# Designing a nanobody against a HAD family hydrolase

The binder covers a surface near the C-terminal end of a HAD family hydrolase from Alteromonadales, formed by helices, a strand and nearby loops. Lysines, an arginine and a glutamate lie there among hydrophobic side chains. The binder is a 120-residue nanobody, numbered sequentially along its chain rather than by an antibody scheme.

Target sequence: MNLALFDFDGTITTHDTYTKFVLSHTTTFRLICGATILTPFILLYKCKLLPSSLLRILITKTAFKGVKVNTLASRAKKYANEYLPTVMRNEMVEKIKAHQKNGDRVIIVSASLSPYLVHWSSNMGVELICSELEEKDGKFTGTYVNGDCSGKRKVVNIKKHVDLSSFENIIAYGDTKEDLEMLALANIKFYRGVKM

Starting nanobody: QVQLQESGGGLVQPGGSLRLSCTASESLSDIRVVGWYRQISGKERELVARIYLSYGDTDYSDSVKGRFTITRDNTKNTVYLQMNSLKRGDTAVYYCNALGERDDQLLDIWGQGTQVTVSS

The two are predicted to dock like this:
Amino acid sequence: MNLALFDFDGTITTHDTYTKFVLSHTTTFRLICGATILTPFILLYKCKLLPSSLLRILITKTAFKGVKVNTLASRAKKYANEYLPTVMRNEMVEKIKAHQKNGDRVIIVSASLSPYLVHWSSNMGVELICSELEEKDGKFTGTYVNGDCSGKRKVVNIKKHVDLSSFENIIAYGDTKEDLEMLALANIKFYRGVKM
Amino acid sequence: QVQLQESGGGLVQPGGSLRLSCTASESLSDIRVVGWYRQISGKERELVARIYLSYGDTDYSDSVKGRFTITRDNTKNTVYLQMNSLKRGDTAVYYCNALGERDDQLLDIWGQGTQVTVSS
């Protein structure tokens, strides 16, 4: 049995799905307040003084803290069912299906958010490790359950989910620096669609 | 172009120690992960130890945990593997691997390997 690990944004998709989800599923008031509060951090990020993972944490908190889970749920499902198919890379979807046909265990490992990504992964019949939003009393707390799922955090979360020694081969697919730690777990690596 | 050169291999008796060095031809600034791998004759190449350069964290295979230590020299482009309490089963060719990115291209660089032989 082999293990196939896939990043989502940029690897399976042609576009960043996190930013579009936040911008289209956040109230105008939160967008304005968030833009005002986060401007210094966005500038630090653009000057390469702030990691993208920290910026995502801040954006997610300003966008969703205190939002009712049920308010977002149906819209997130619609996003997954109607928008995500329009940005899929056909060749990568075919690679996923080929792994499934071969009996490989397929896991998506992504910094993208659980409210929408759970629906896409369920529709594809694949396992999911992602940035999970914490819920309390029917509302989002604005924090992550297991941290922002990028870089080293991908490795930590993968190791909690599976025993890597139980697989004959590990294949990993990624497209950015944030995937390099996950790629290091694999004996067969694909970077931006090219086998290494 | 980044190139890796291993050194420090050789013949050692069981219980002995060796230190392997992996020296890069230029700065490791574009490298995120450095690992030591080994290939025991007749087997697939396997992980021995890994260091994540941005965090300094390390991983070890279960077979070497507590006996081997991977470190980085912060003043040099060098990563070390200290191998203590060596066993006959540690006999292998040891390879250094550097994984990183430069100009939107993956760097997946392997050294040529160094032989470690543990023999009585």

All structures and binding outcomes here are computer predictions, with no laboratory measurement behind them. Each variant is built on the current lead, the best design so far, and compared with it.

## Y52S

What happens when a serine replaces Tyr52 in the binder's CDR2?

The variant is a far poorer predicted binder, and the starting design remains the lead. Tyr52 rests against the target's Glu181, whereas the serine variant cannot be placed on the target with confidence. The large ring probably supplies support that a short side chain cannot.

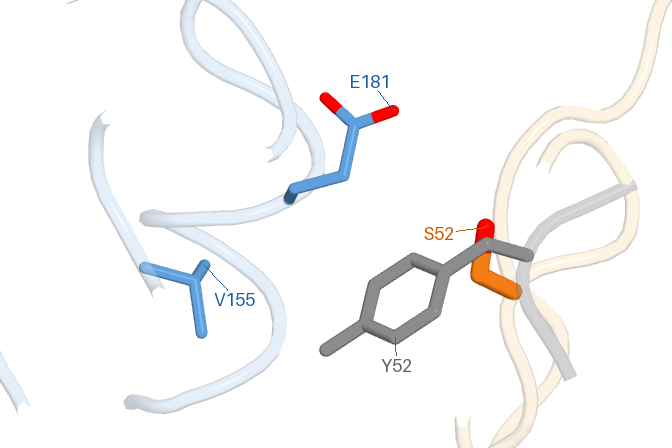
Y52S near the target's Val155 and Glu181, with the old side chain gray, the new one orange and target residues blue. Only one of the repeated predictions is pictured each time, with dashes for its possible hydrogen bonds; the description keeps to bonds found in a majority of the models.

## R32A

How does the design respond to alanine in place of CDR1's Arg32?

It is a better predicted binder and becomes the current lead. The arginine forms a salt bridge with the target's Glu181, hydrogen-bonds to the backbone of Lys177 and touches Leu180. Alanine keeps only the Leu180 contact, which the binder's Glu101 now shares. Shedding a bulky cation beside a lysine-rich surface may be worth more than the lost bonds.

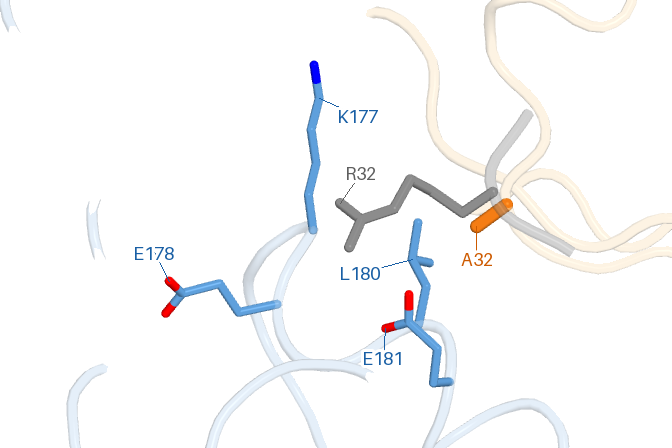
R32A with the target's Lys177, Glu178, Leu180 and Glu181.

## S29D

What does an aspartate do at Ser29, also in CDR1?

Predicted binding improves, so S29D joins R32A in the lead. Neither residue makes steady contact with the target, leaving the gain unexplained by contacts. Long-range attraction to this basic surface is one possibility.

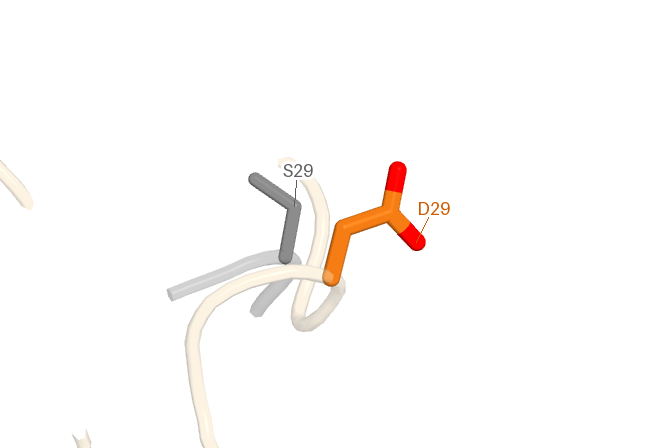
S29D, with no target residue close enough to be drawn.

## G100Y

How does tyrosine compare with Gly100 in CDR3?

It makes a much poorer predicted binder and is dropped. Like the glycine, it only grazes the target's Leu180. Elsewhere, the binder's Leu106 reaches Leu180, but Asp57 loses its salt bridge and packing with the target's Lys152, and Glu101 stops packing against Tyr191. The loop may need glycine's small size or backbone freedom.

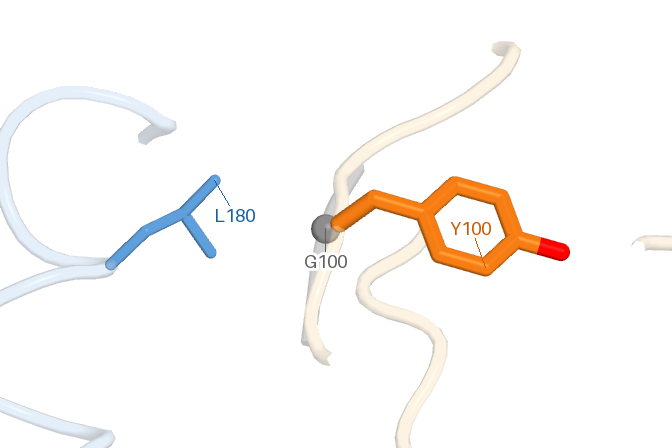
G100Y beside the target's Leu180.

## Y55D and D104E

What follows when CDR2's Tyr55 becomes aspartate and CDR3's Asp104 becomes glutamate?

The pair yields a better predicted binder, and both mutations are carried forward. Tyr55 lies against the target's Lys152 and Glu181 and hydrogen-bonds to the lysine's backbone. Asp55 touches only Lys152 but forms a salt bridge with it. At position 104, either acid makes a backbone hydrogen bond, packing and a salt bridge with the target's Arg192.

The binder's Tyr52 also gains contact with Lys152, and Leu99 with Leu180, while Glu101 loses its packing on Tyr191 and Asp108 its salt bridge to Lys189. The new charge pair at Lys152 is a plausible cause, but this variant cannot separate the mutations.

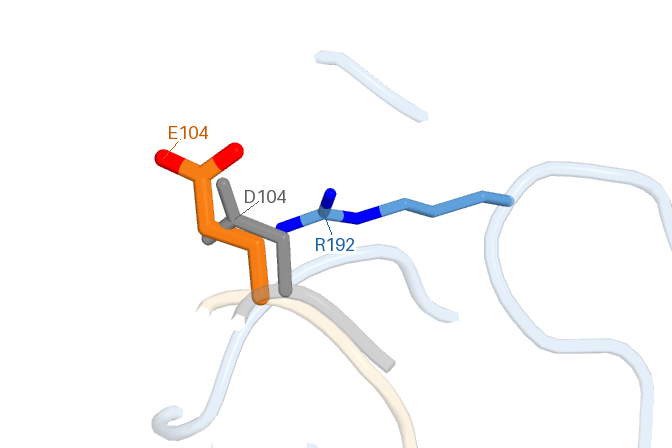
D104E beside the target's Arg192.

## S54R and Q105L

What comes of pairing arginine at CDR2's Ser54 with leucine at CDR3's Gln105?

Predicted binding is about the same, and neither is kept. Ser54 only brushes the target's Lys152 and Glu181, while Arg54 forms a salt bridge with Glu181 and a hydrogen bond to the Lys177 backbone. Position 105 hardly reaches Tyr191 with either residue. The binder's Glu101 and Asp108 gain salt bridges too, and Leu99 loses touch with Leu180. More polar contacts need not mean a better design, perhaps because they replace favorable interactions with water.

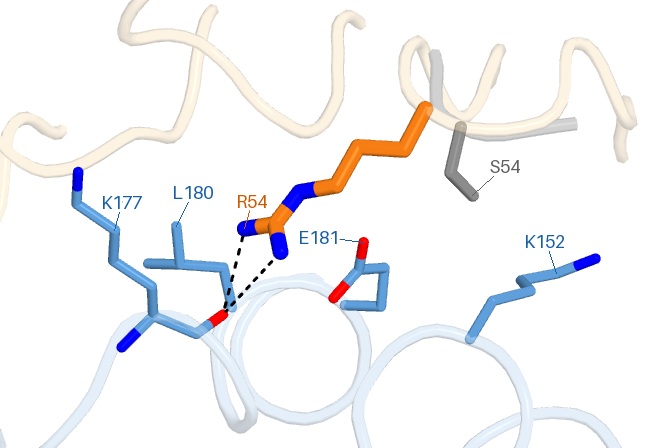
S54R with the target's Lys152, Lys177, Leu180 and Glu181.

## L106D

What is the effect of aspartate at Leu106 in CDR3?

This is a far poorer predicted binder, so the leucine stays. Leu106 sits against the target's Tyr191 and Met196. Aspartate finds no steady partner, and the nanobody shifts its pose. A charged group presumably suits this hydrophobic patch badly, however basic the wider surface is.

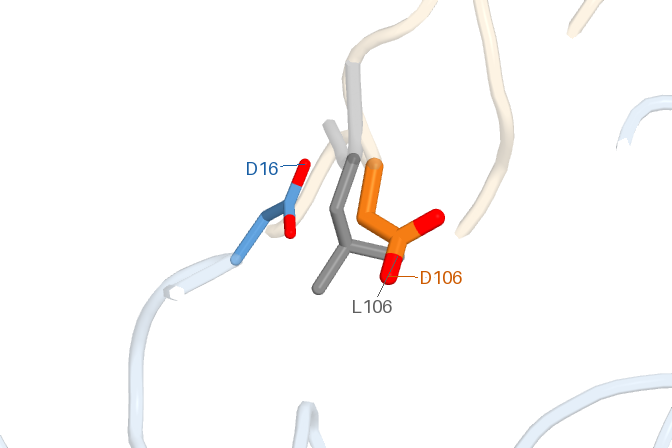
L106D with the old binder laid onto the new pose, and the target's Asp16 drawn.

## Y52H and E104R

How does the binder fare with histidine at Tyr52 and arginine at Glu104?

The result is a poorer predicted binder, and both are discarded. His52 keeps the tyrosine's contacts with the target's Lys152 and Glu181 but loses Val155. Arg104 retains the backbone hydrogen bond and packing with Arg192, but puts like charges together where there was a salt bridge. Lost packing, repulsion or both could be responsible.

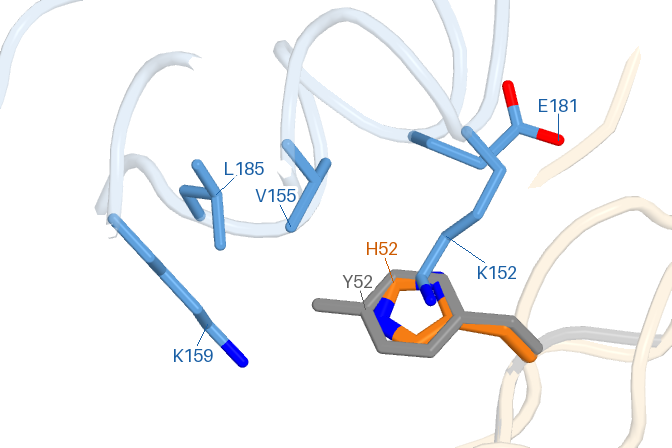
Y52H with the target's Lys152, Val155, Lys159, Glu181 and Leu185.

## D59L

What if leucine takes the place of Asp59 in CDR2?

The variant is a much poorer predicted binder and is set aside. Asp59 forms a salt bridge with the target's Lys159, which leucine scarcely touches. The binder's Arg50 also loses contact with Leu185, and Leu99 with Leu183. New contacts from Leu99 to Met196 and from Glu101 to the Lys177 backbone apparently do not compensate.

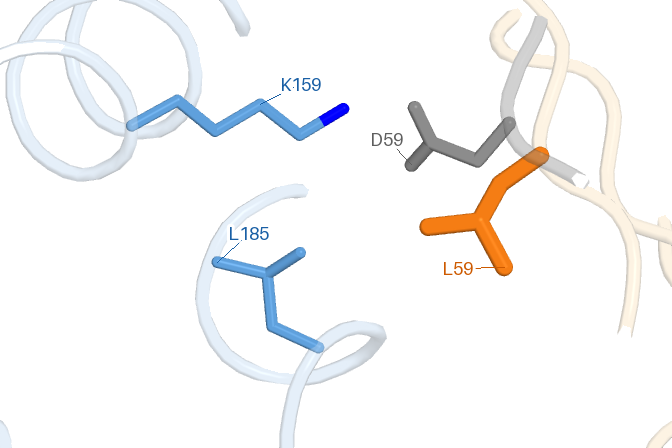
D59L with the target's Lys159 and Leu185.

## E101D

What does shortening CDR3's Glu101 to aspartate do?

Predicted binding hardly changes, and the lead keeps its glutamate. Asp101 still lies against the target's Lys177 and hydrogen-bonds to Tyr191, but gives up the Leu180 contact and the Arg192 salt bridge. Those interactions seem dispensable here.

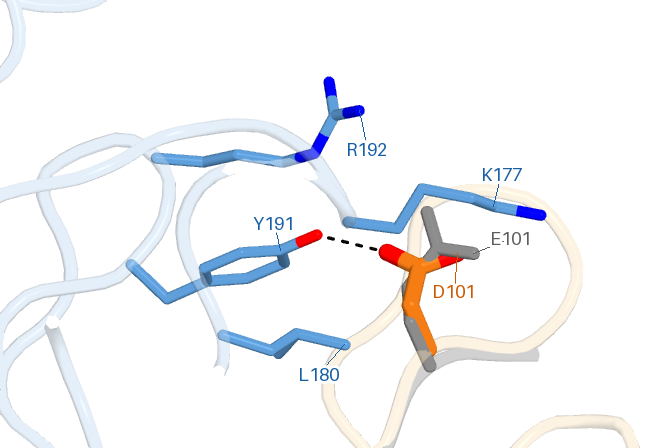
E101D with the target's Lys177, Leu180, Tyr191 and Arg192.

## D59Y

How does tyrosine perform at the binder's Asp59?

It gives a poorer predicted binder and is not adopted. The salt bridge to the target's Lys159 dwindles to a glancing contact, and the binder's Arg50 again parts from Leu185. Since leucine and tyrosine both lose ground, the negative charge is probably what matters.

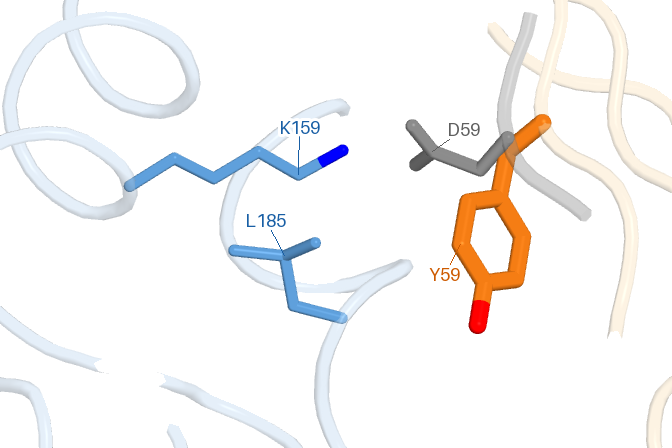
D59Y with the target's Lys159 and Leu185.

## L106I

What happens with isoleucine at the binder's Leu106?

The two designs are comparable predicted binders, so the lead is unchanged. Isoleucine covers the same target residues, Tyr191 and Met196, and the binder's Asp108 now touches Met196 too. Taken with L106D, this suggests that hydrophobic character matters more than exact branching.

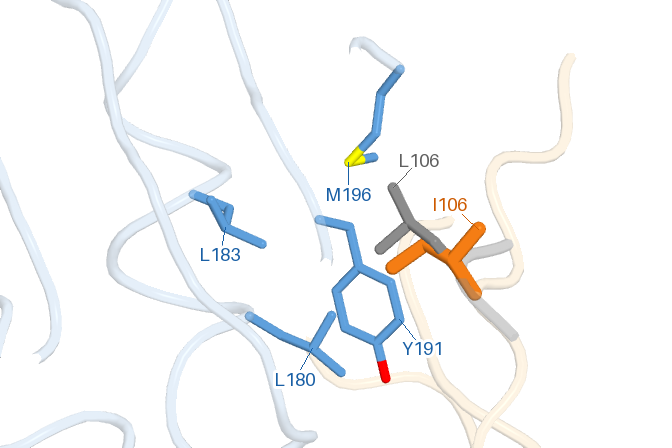
L106I with the target's Leu180, Leu183, Tyr191 and Met196.

## E104D

What results from returning the binder's Glu104 to aspartate?

Predicted binding stays roughly level, and Glu104 is retained. In this model, aspartate keeps only the backbone hydrogen bond to the target's Arg192, and the binder's Leu99 loses contact with Leu183. Since undoing D104E makes so little difference, Y55D probably accounts for their joint gain.

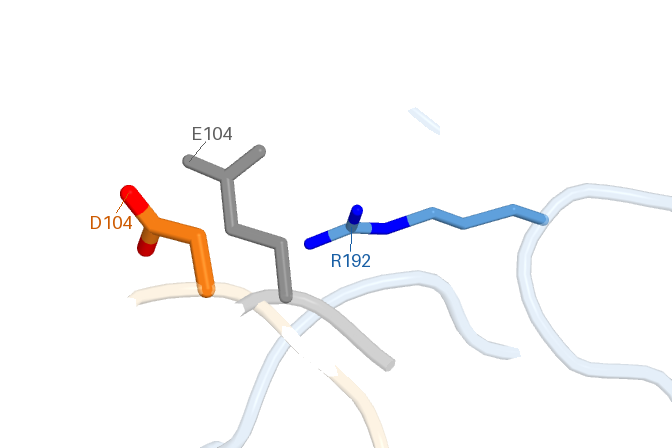
E104D beside the target's Arg192.

## E104Q

How does neutral glutamine compare with the binder's Glu104?

It is about as good a predicted binder and does not displace the lead. Gln104 preserves the backbone hydrogen bond and packing with the target's Arg192, exchanging the salt bridge for another hydrogen bond. A negative charge appears optional here.

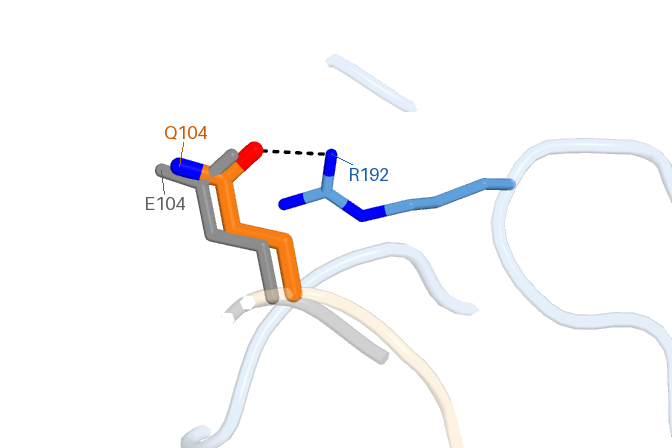
E104Q beside the target's Arg192.

## D55K

What does reversing the charge of the binder's Asp55 do?

Lysine makes the design a poorer predicted binder, so Asp55 stays. The salt bridge and packing with the target's Lys152 vanish, and Lys55 has no lasting contact. The binder's Asp57 also stops packing against Lys152, and Leu99 against Leu180, although Glu101 and Leu106 gain contacts. Repulsion between the lysines is a likely cause, consistent with aspartate's apparent advantage over tyrosine.

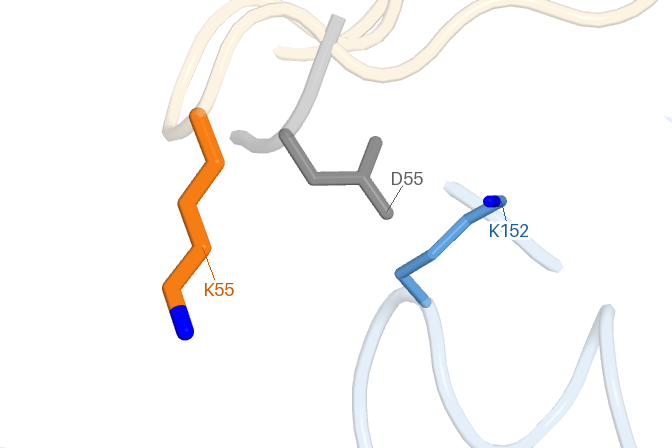
D55K beside the target's Lys152.

## The resulting design

The best design overall carries S29D, R32A, Y55D and D104E. It is a far better predicted binder than the starting nanobody, with a confidently modelled interface.

Final nanobody: QVQLQESGGGLVQPGGSLRLSCTASESLDDIAVVGWYRQISGKERELVARIYLSDGDTDYSDSVKGRFTITRDNTKNTVYLQMNSLKRGDTAVYYCNALGERDEQLLDIWGQGTQVTVSS

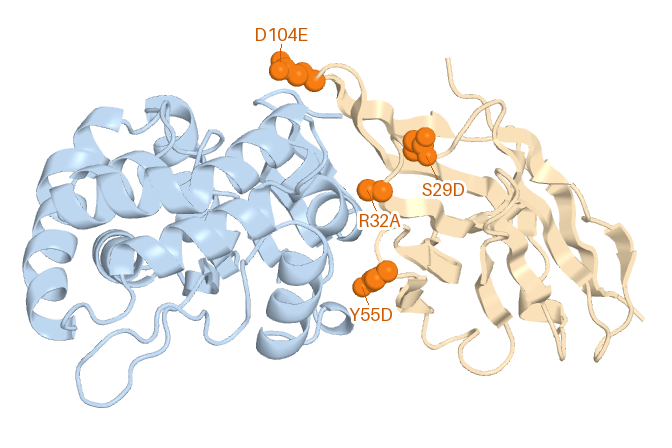
The whole final complex, with the target pale blue, the binder pale orange and side chains that differ from the start as orange spheres.

## What this target wants from a binder

The predictions favor acidic CDR2 side chains facing the target's lysines: Asp55 and Asp57 at Lys152, and Asp59 at Lys159. They also favor a large ring, Tyr52, against Lys152, Val155 and Glu181, and leucine or isoleucine at binder position 106 against Tyr191 and Met196. The binder's Val33, Arg50 and Leu99 cover the stretch from Leu180 to Leu185, though they are never varied, and neither is Asp57.

In CDR1, alanine is preferred to arginine at 32, and aspartate to serine at 29. In CDR3, position 101 accepts either acid, and 104 accepts either acid or glutamine, each keeping the backbone hydrogen bond to the target's Arg192.

The models argue against serine at binder position 52, lysine at 55, hydrophobic replacements at 59, tyrosine at 100 and aspartate at 106. Histidine at 52 combined with arginine at 104 is also disfavored.